User: How can a nanobody grip a site where aromatic and nonpolar side chains sit among charged groups and exposed backbone, which need partners once water is displaced? The target is a bacterial protein of the succinylglutamate desuccinylase/aspartoacylase family.

Target: MKSFVFGHTVNQLPIMAYEFGTKGPKVLILGGVHGDEIEGVQAASALLHRFATNFSYRLQLTICPQFNYEGVLAAKRKNPNNVDLNRNLPTNDWTSDVAQEKYDPGKEANSEPENQALVQWLEAHHPSLIISLHSWKPMLNTNGNCQMEAEVISKLTGYEVHDSIGYPTPGCLGTYCGLERDMPTITYELERGMPIKPIIKKHVPAILEALKVTEERR

Starting nanobody: QVQLVESGGGMVQPGGSLRLSCAASGFTSGTAIESWVRRAPGKGPEWVSDIFVKSGSPYYADSVKGRFTISRDNAKNTLYLQMNSLKPEDTALYYCVKYEASGGEQYESWGQGTQVTVSS

Modelled complex:
């Protein structure tokens, strides 16, 4: 396990990430893009612990459990500039025009230091799979060529897989990576409010099985 | 834009039944989940039920399980909530909500709501 500073927050706090493995496809796992989605942070943290205990994949895996670190500390969706980090990425269709303040995309695309660090990392590493851990209604959203991984998770958890071919969300990770850049992205929506034990006992193992699929096919 | 219009609310005695409808007009491609959410007097919004449009799989809050049934008529693009064994605590303004599954976060569209009043 190697730890490193992924980037810095608005108030210059370090965003910590952790690397595992030295060979094979690159995988990125994010938790805490929205700071009020604690289930995603818990899932990412449980995965980090599991990888630190035993990592036997032919993968180069990077995990960032608390991407919106200040948002997580404050239990707030948005970062300290009140920007929704999952509306701020520089997609071809990025727009400042939103119906609700909850989804404020910032004044400019890629304006937020957290996202600038993420964009730089993505451009340098070009991962073969991204798993972004969120919480809302239980489902798996896929963008790009990751249906096989999502279906393994679906079989083990009962979560439905939804293909986002219809109306991409401007400024989100799935659009930026999965639709525009051939970086397949699973947006994993854990049930909001679920306790940590089902995350550890059901969802962590399901993700571990999906990583075997990535290891085999890519 | 999607426009949503709820109907079927009204006054009913405890133990009674109502069927709410939500008619949708406009473009509906990309909708992943349709929901009922209620707002009781002096309270914030409370999730009642979801239906996944693709599979038809229903989900319910614990407070309504066994009494309410969510369903959808795909041909009419209409969402329903059958409410049985109604209780005074079910009194609320009931909204239908549509969520699109795109890029990890859903766009949500809300109707105007229909009032349900359960009084003894």
């Amino acid at each position: 396990m190697k730890s490193f500073v992924f980037g810095h927050t608005v108030n210059q706090l370090p965003i910590m990430a952790y690397e595992f493995g030295t060979k094979g496809p690159k995988v990125l796992i994010l938790g805490g893009v929205h700071g009020d989605e604690i289930e995603g942070v818990q899932a990412a943290s449980a995965l980090l612990h599991r990888f630190a205990t035993n990592f036997s994949y032919r993968l180069q895996l990077t995990i960032c459990p608390q991407f919106n670190y200040e948002g997580v500390l404050a239990a707030k969706r948005k970062n300290p500039n009140n920007v929704d980090l999952n509306r701020n990425l520089p997609t071809n269709d990025w727009t400042s025009d939103v119906a609700q303040e909850k989804y404020d995309p910032g004044k400019e695309a890629n304006s937020e230091p957290e996202n600038q660090a993420l964009v730089q990392w993505l451009e340098a590493h070009h991962p073969s799979l991204i798993i972004s851990l969120h919480s809302w209604k239980p489902m798996l959203n896929t963008n790009g060529n990751c249906q096989m991984e999502a279906e393994v998770i679906s079989k083990l958890t009962g979560y439905e897989v939804h293909d986002s071919i219809g109306y991409p969300t401007p400024g989100c990770l799935g659009t930026y990576c999965g639709l525009e850049r051939d970086m397949p992205t699973i947006t994993y929506e854990l049930e909001r409010g679920m306790p940590i034990k089902p995350i550890i006992k059901k969802h962590v193992p399901a993700i571990l099985e999906a990583l075997k699929v990535t290891e085999e096919r890519r | 834009q999607v426009q949503l219009v709820e109907s079927g609310g009204g006054m009913v005695q405890p133990g009674g039944s109502l069927r709410l409808s939500c008619a949708a007009s406009g473009f509906t491609s990309g909708t992943a989940i349709e929901s009922w959410v209620r707002r009781a007097p002096g309270k914030g919004p409370e999730w009642v039920s979801d239906i996944f449009v693709k599979s038809g799989s229903p989900y319910y809050a614990d407070s309504v399980k066994g009494r309410f049934t969510i369903s959808r008529d795909n041909a009419k693009n209409t969402l329903y909530l059958q409410m049985n064994s109604l209780k005074p605590e079910d009194t609320a303004l009931y909204y239908c909500v549509k969520y699109e599954a795109s890029g990890g976060e859903q766009y949500e569209s809300w109707g105007q709501g229909t009032q349900v009043t359960v009084s003894s």

Reply: It has to cover the nonpolar surface while satisfying the polar groups it buries. Every structure and binding outcome here comes from computation rather than experiment. Each mutant is built on and compared with the reference, the best design so far.

User: Does the Y99K mutant hold the target more tightly?

Reply: Seemingly not; its predicted grip loosens greatly. In CDR3, Y99 rests against target W136 and K137, whereas the mutant has no reliable pose. Lysine removes the ring and probably brings a repelling positive charge near K137.

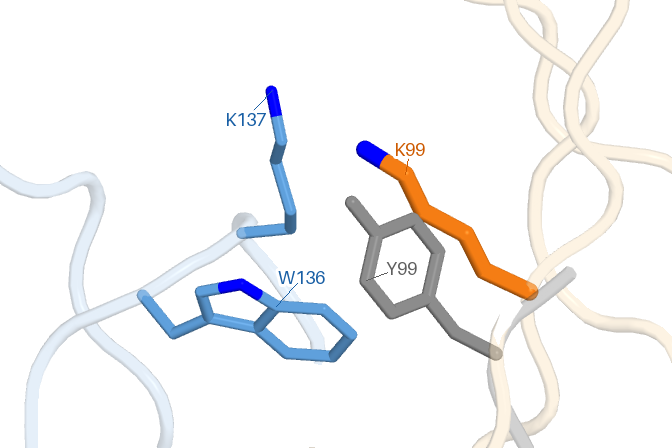
Y99K beside target W136 and K137, with the old side chain gray, the new one orange and target residues blue. In every panel, a dashed line is a polar contact in that particular model; the discussion ignores those that don't recur across predictions.

User: Does P58I/E105F leave the target bound more firmly than the reference does?

Reply: No, less firmly, by prediction. P58 in CDR2 has no stable contact, while E105 in CDR3 forms a salt bridge with target R77 and lies against R87 and Y103. The mutant cannot be placed confidently, and the effects of its substitutions cannot be separated.

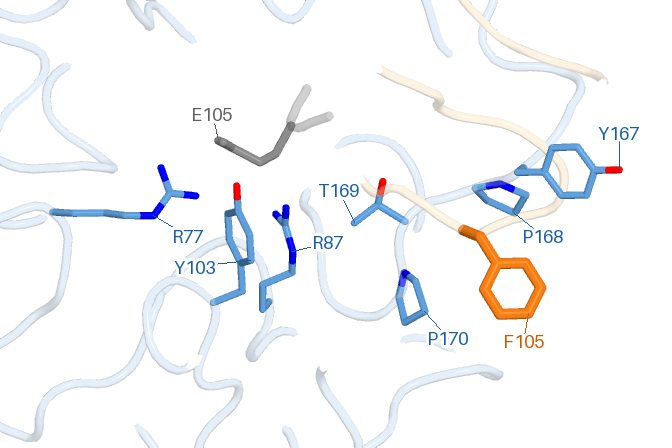
E105F overlaid on the earlier pose, near target R77, R87 and Y103.

User: After Y99N, does binding go down?

Reply: Yes, predicted binding goes down, and no dependable pose emerges. Asparagine is neutral, so repulsion alone cannot explain this position's sensitivity. Like lysine, it probably fails to replace the ring's broad contact with target W136 and K137.

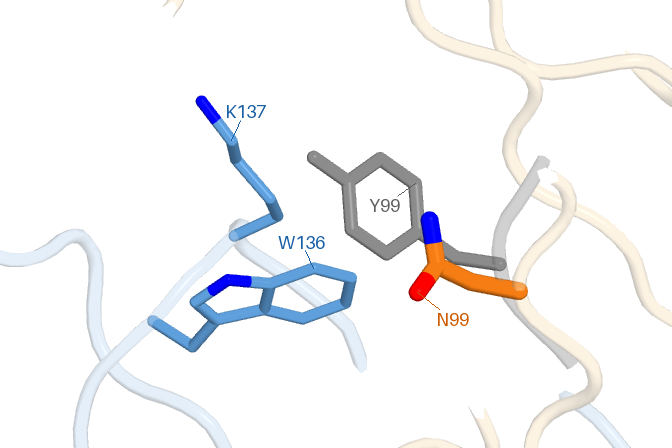
Y99N beside target W136 and K137.

User: Could T31N/E34L cost the binder some grip?

Reply: No, the modelled grip tightens, and this mutant becomes the reference. Neither original CDR1 residue holds a steady contact. N31 now lies against target H162, hydrogen-bonds to it through its own backbone, and bonds to the backbone of D163. L34 still has no stable partner. Elsewhere, binder K54 gains a bond to target V161, and binder G103 pairs with the backbone of target G174 and T175. The new polar contacts plausibly help, but neither substitution can be credited alone.

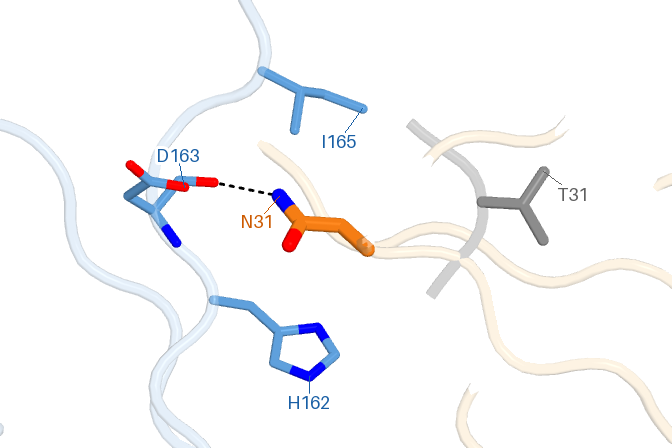
T31N near target H162, D163 and I165, with the old binder overlaid on the new pose.

User: Could I33Q/G103S boost affinity?

Reply: No, it is predicted to reduce binding sharply, leaving the pose uncertain. Glutamine puts a polar amide where I33 in CDR1 covers target W136 and K137. Serine adds a side chain where CDR3 meets the backbone of target G174 and T175. Either could be responsible.

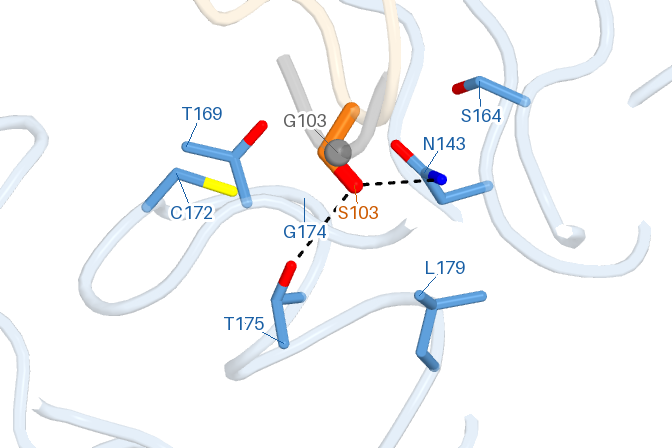
G103S near target C172, G174 and T175.

User: Does the Y99L/G103E mutant hold on more tightly?

Reply: Seemingly not; its computed grip is far looser, with no trustworthy pose. Leucine is nonpolar but lacks the flat ring that meets target W136 and K137. Glutamate brings bulk and charge to the close approach at target G174 and T175. Both may contribute.

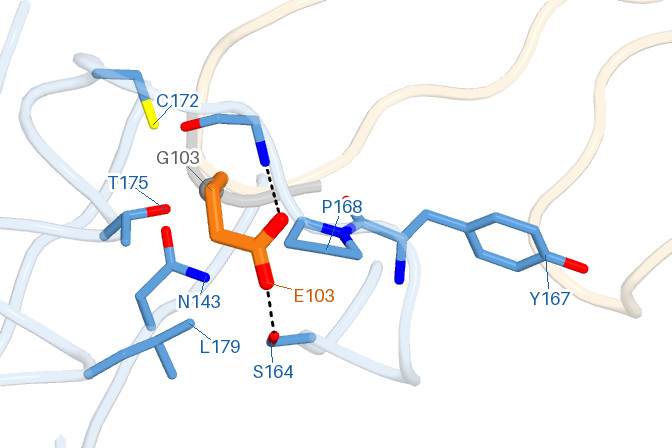
G103E near target N143, T169, C172 and T175.

User: Does E100V leave the target more firmly bound?

Reply: Yes, more firmly in the model, so V100 joins N31 and L34 in the reference. This CDR3 position trades a hydrogen bond to target Y167 for packing against I165. A small hydrophobic side chain probably suits that patch better than a carboxylate, which is costly to strip of water.

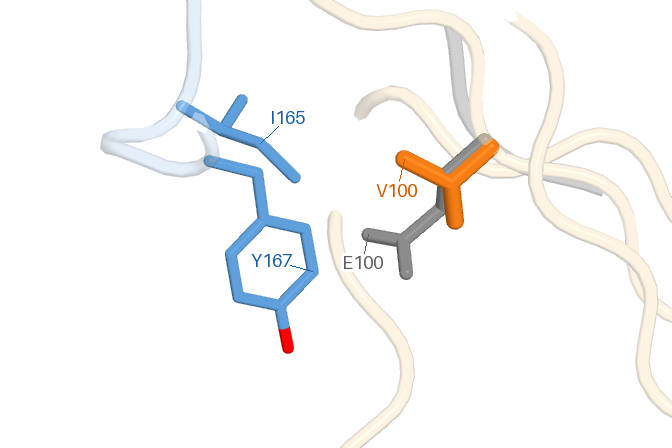
E100V beside target I165 and Y167.

User: Does binding drop after D50W?

Reply: Yes, predicted binding drops steeply. D50 in CDR2 forms a salt bridge with target K137. Tryptophan touches K137 and P138 but cannot pair with the charge. The pose shifts, and binder N31 loses target H162 and D163. Contacts gained elsewhere apparently do not compensate.

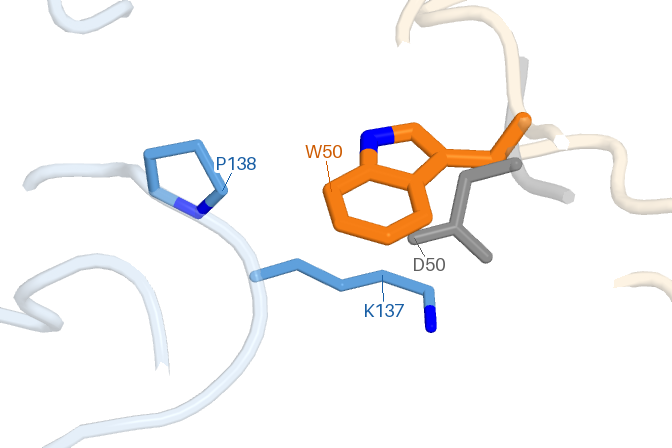
D50W beside target K137 and P138.

User: Could G103H weaken the binder's grip?

Reply: Yes, the predicted grip loosens greatly. In the current reference, the G103 backbone bonds to target N141 and G174. Histidine instead leans on target T169 and C172, and binder S102 loses its bond to target Y167. Together with the serine and glutamate mutants, this suggests the loop needs glycine's small size or flexibility.

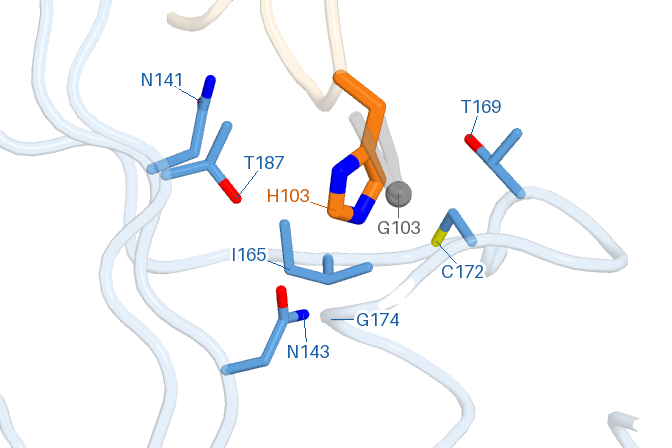
G103H near target N141, T169, C172 and G174, with the old binder overlaid on the new pose.

User: Could Q106W/E108L strengthen binding?

Reply: No, expected binding is much weaker, and the pose is unresolved. In CDR3, Q106 sits against target W136, while E108 only grazes target Q100 and Y103. Tryptophan may be too bulky, but this pair cannot show which substitution matters.

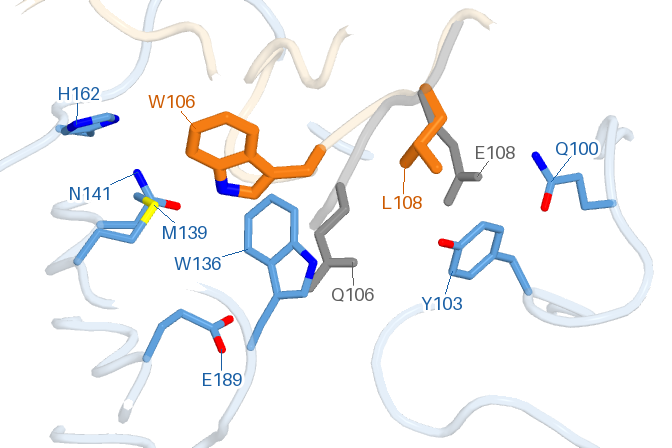
Q106W/E108L overlaid on the earlier pose, near target Q100, Y103 and W136.

User: Does the G104T/E108M mutant grip more tightly?

Reply: Seemingly not; its modelled hold is far weaker, without a settled pose. The backbone of G104 in CDR3 bonds to target N141, and branched threonine may distort that geometry. Methionine also removes the charge at binder position 108, so the cause stays open.

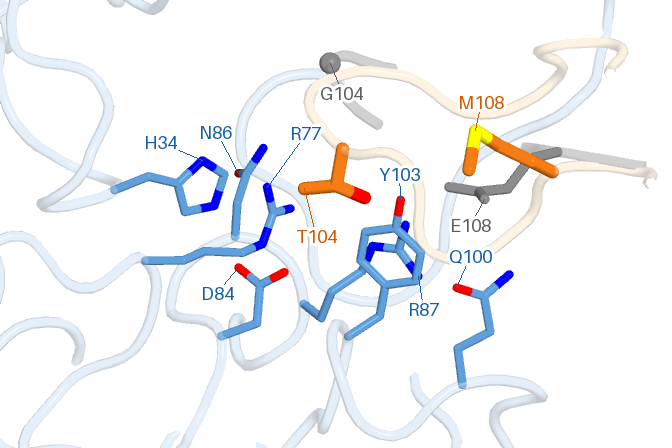
G104T/E108M overlaid on the earlier pose, near target N86, R87, Q100 and Y103.

User: Is the target bound more firmly with S29R?

Reply: No, about as firmly, by prediction, and the reference keeps serine. S29 in CDR1 just brushes target I165, while arginine's longer chain lies against it. That added contact brings no evident benefit.

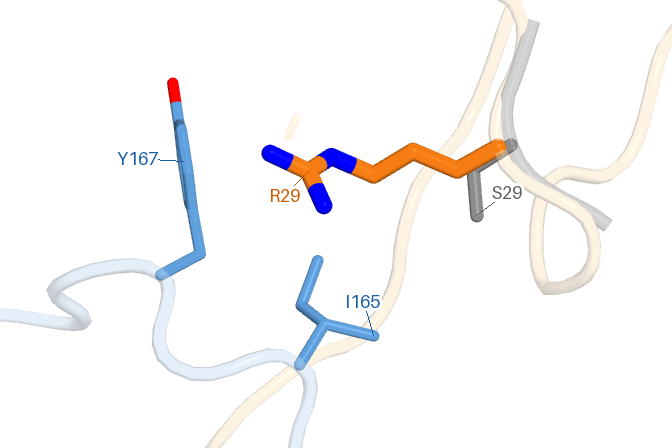
S29R beside target I165 and Y167.

User: After Y99P/A101S, does binding go down?

Reply: Yes, computed binding falls a long way, and no reliable placement remains. Proline removes the ring beside target W136 and K137 and constrains the CDR3 backbone. Serine adds a hydroxyl where binder A101 meets the nonpolar target M139. Either could disturb the packing.

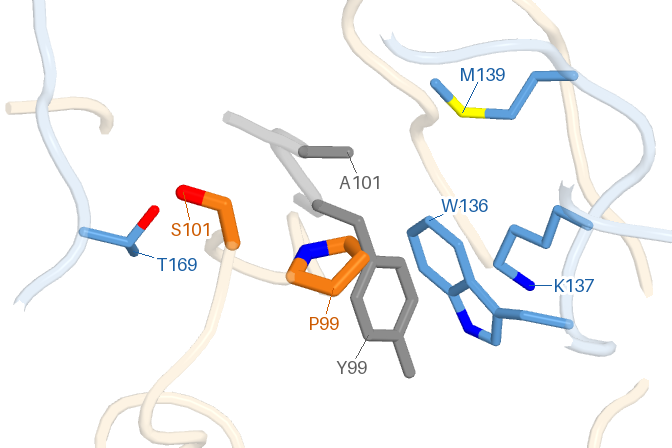
Y99P/A101S overlaid on the earlier pose, near target W136, K137 and M139.

User: Could F52P/E105G cost some grip?

Reply: Yes, the predicted grip is much looser and the pose uncertain. F52 in CDR2 covers target P138, E160 and H162. Binder E105 now bonds to target N86, forms a salt bridge with R87 and touches T169. Both replacements are smaller, so lost contact surface is a plausible cause, as is altered loop shape.

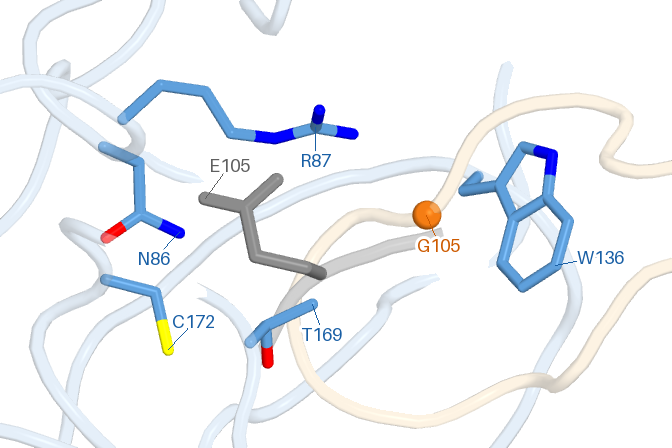
E105G overlaid on the earlier pose, near target N86, R87 and T169.

User: Could N31T/G104S raise affinity?

Reply: No, predicted affinity is far lower, with no dependable pose. Restoring threonine removes the binder amide that reaches target D163, while serine may hinder the backbone bond from binder G104 to target N141. Their shares of the loss are unknown.

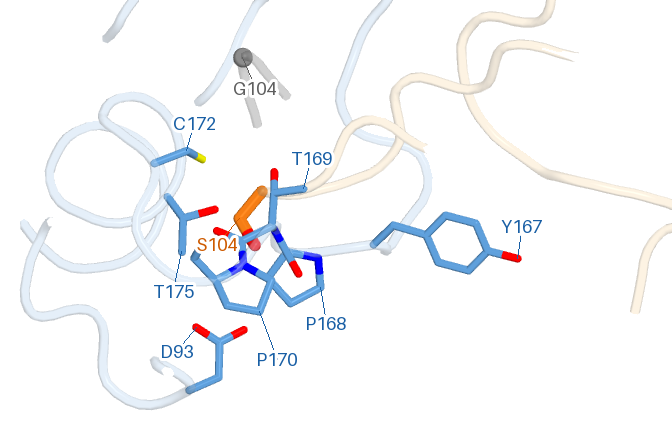
G104S overlaid on the earlier pose, near target Y167, T169 and C172.

User: Does the E108Y mutant hold the target more tightly?

Reply: Seemingly not; its computed grip loosens severely. Glutamate hardly reaches target Q100 and Y103, whereas tyrosine rests on Q100 and hydrogen-bonds to it. These contacts do not explain the loss.

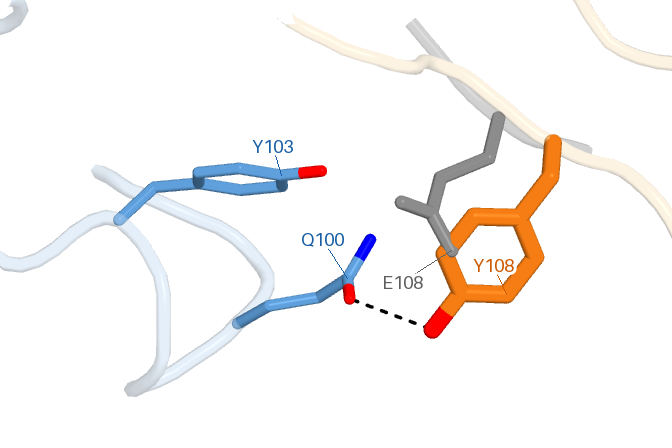
E108Y beside target Q100 and Y103.

User: Does E108L alone leave the target more firmly bound?

Reply: No, far less firmly in the model. Leucine trades glutamate's faint contacts for packing on target Y167. CDR3's backbone bonds also rearrange, with binder G104 losing target N141 and binder A101 gaining it. Every replacement of E108 removes its charge and fares poorly, so glutamate may support the loop's shape or charge balance. The earlier Q106W/E108L result therefore says little about tryptophan.

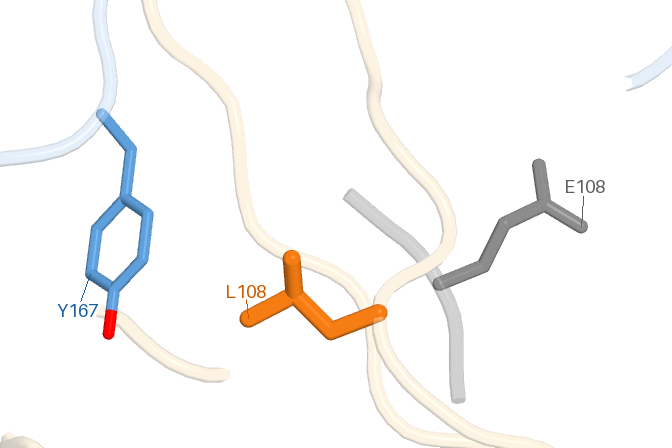
E108L near target Y167, with the old binder overlaid on the new pose.

User: With P58I/E105F on the current reference, does binding go down?

Reply: No, predicted binding goes up instead, and both substitutions enter the reference. I58, like proline, has no stable contact. F105 gives up the bond to target N86 and the salt bridge with R87, but removes a negative charge near D84 and spreads across R87, T169, P170 and C172. Better packing and less repulsion may explain the gain, although I58 could act indirectly. The same pair is unfavorable in the starting design, so the intervening substitutions may seat CDR3 in a way that accommodates the ring.

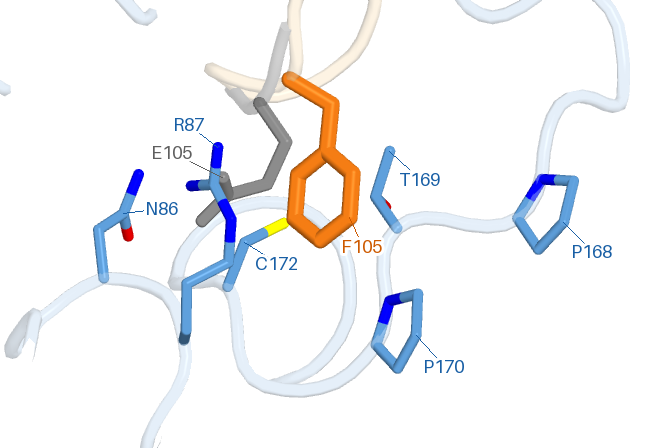
E105F among target R87, T169, P170 and C172.

User: Which design ranks highest overall?

Reply: The T31N/E34L/P58I/E100V/E105F mutant, which has a confidently modelled interface and is predicted to bind far better than the start.

Its sequence: QVQLVESGGGMVQPGGSLRLSCAASGFTSGNAILSWVRRAPGKGPEWVSDIFVKSGSIYYADSVKGRFTISRDNAKNTLYLQMNSLKPEDTALYYCVKYVASGGFQYESWGQGTQVTVSS

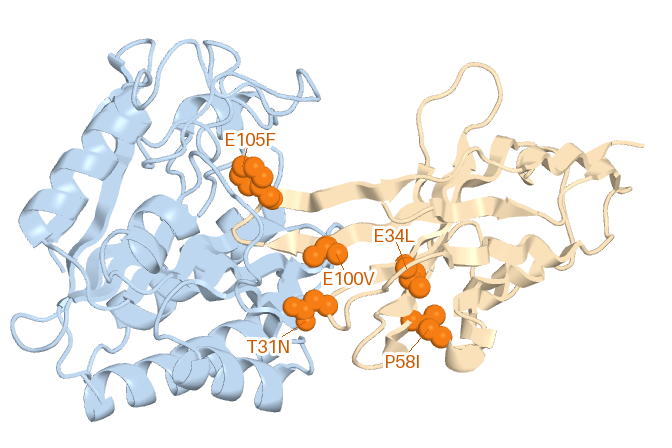
The final complex, with the target pale blue, the binder pale orange and side chains that differ from the start as orange spheres.

User: What does this target want from a binder?

Reply: The predictions favor covering target W136 and K137 with an aromatic Y99 and a nonpolar I33, while binder D50 pairs with the lysine's charge. Along target E160 to H162, binder F52 supplies packing, and N31, K54 and S55 supply hydrogen bonds. In CDR3, they favor small nonpolar residues at 100 and 101, against target Y167 and M139 respectively, and glycine at 103 near target N141. Glycine at 104 may matter too, though it is only changed in pairs. Phenylalanine at 105, together with I58, is favored only with the other retained substitutions in place.

The predictions argue against losing the binder's ring at 99, putting bulk in place of D50, adding a side chain at 103, or replacing E108 despite its sparse contacts. Extra contact alone does not ensure better predicted binding, and substitutions that are unfavorable in one background can be favorable in another.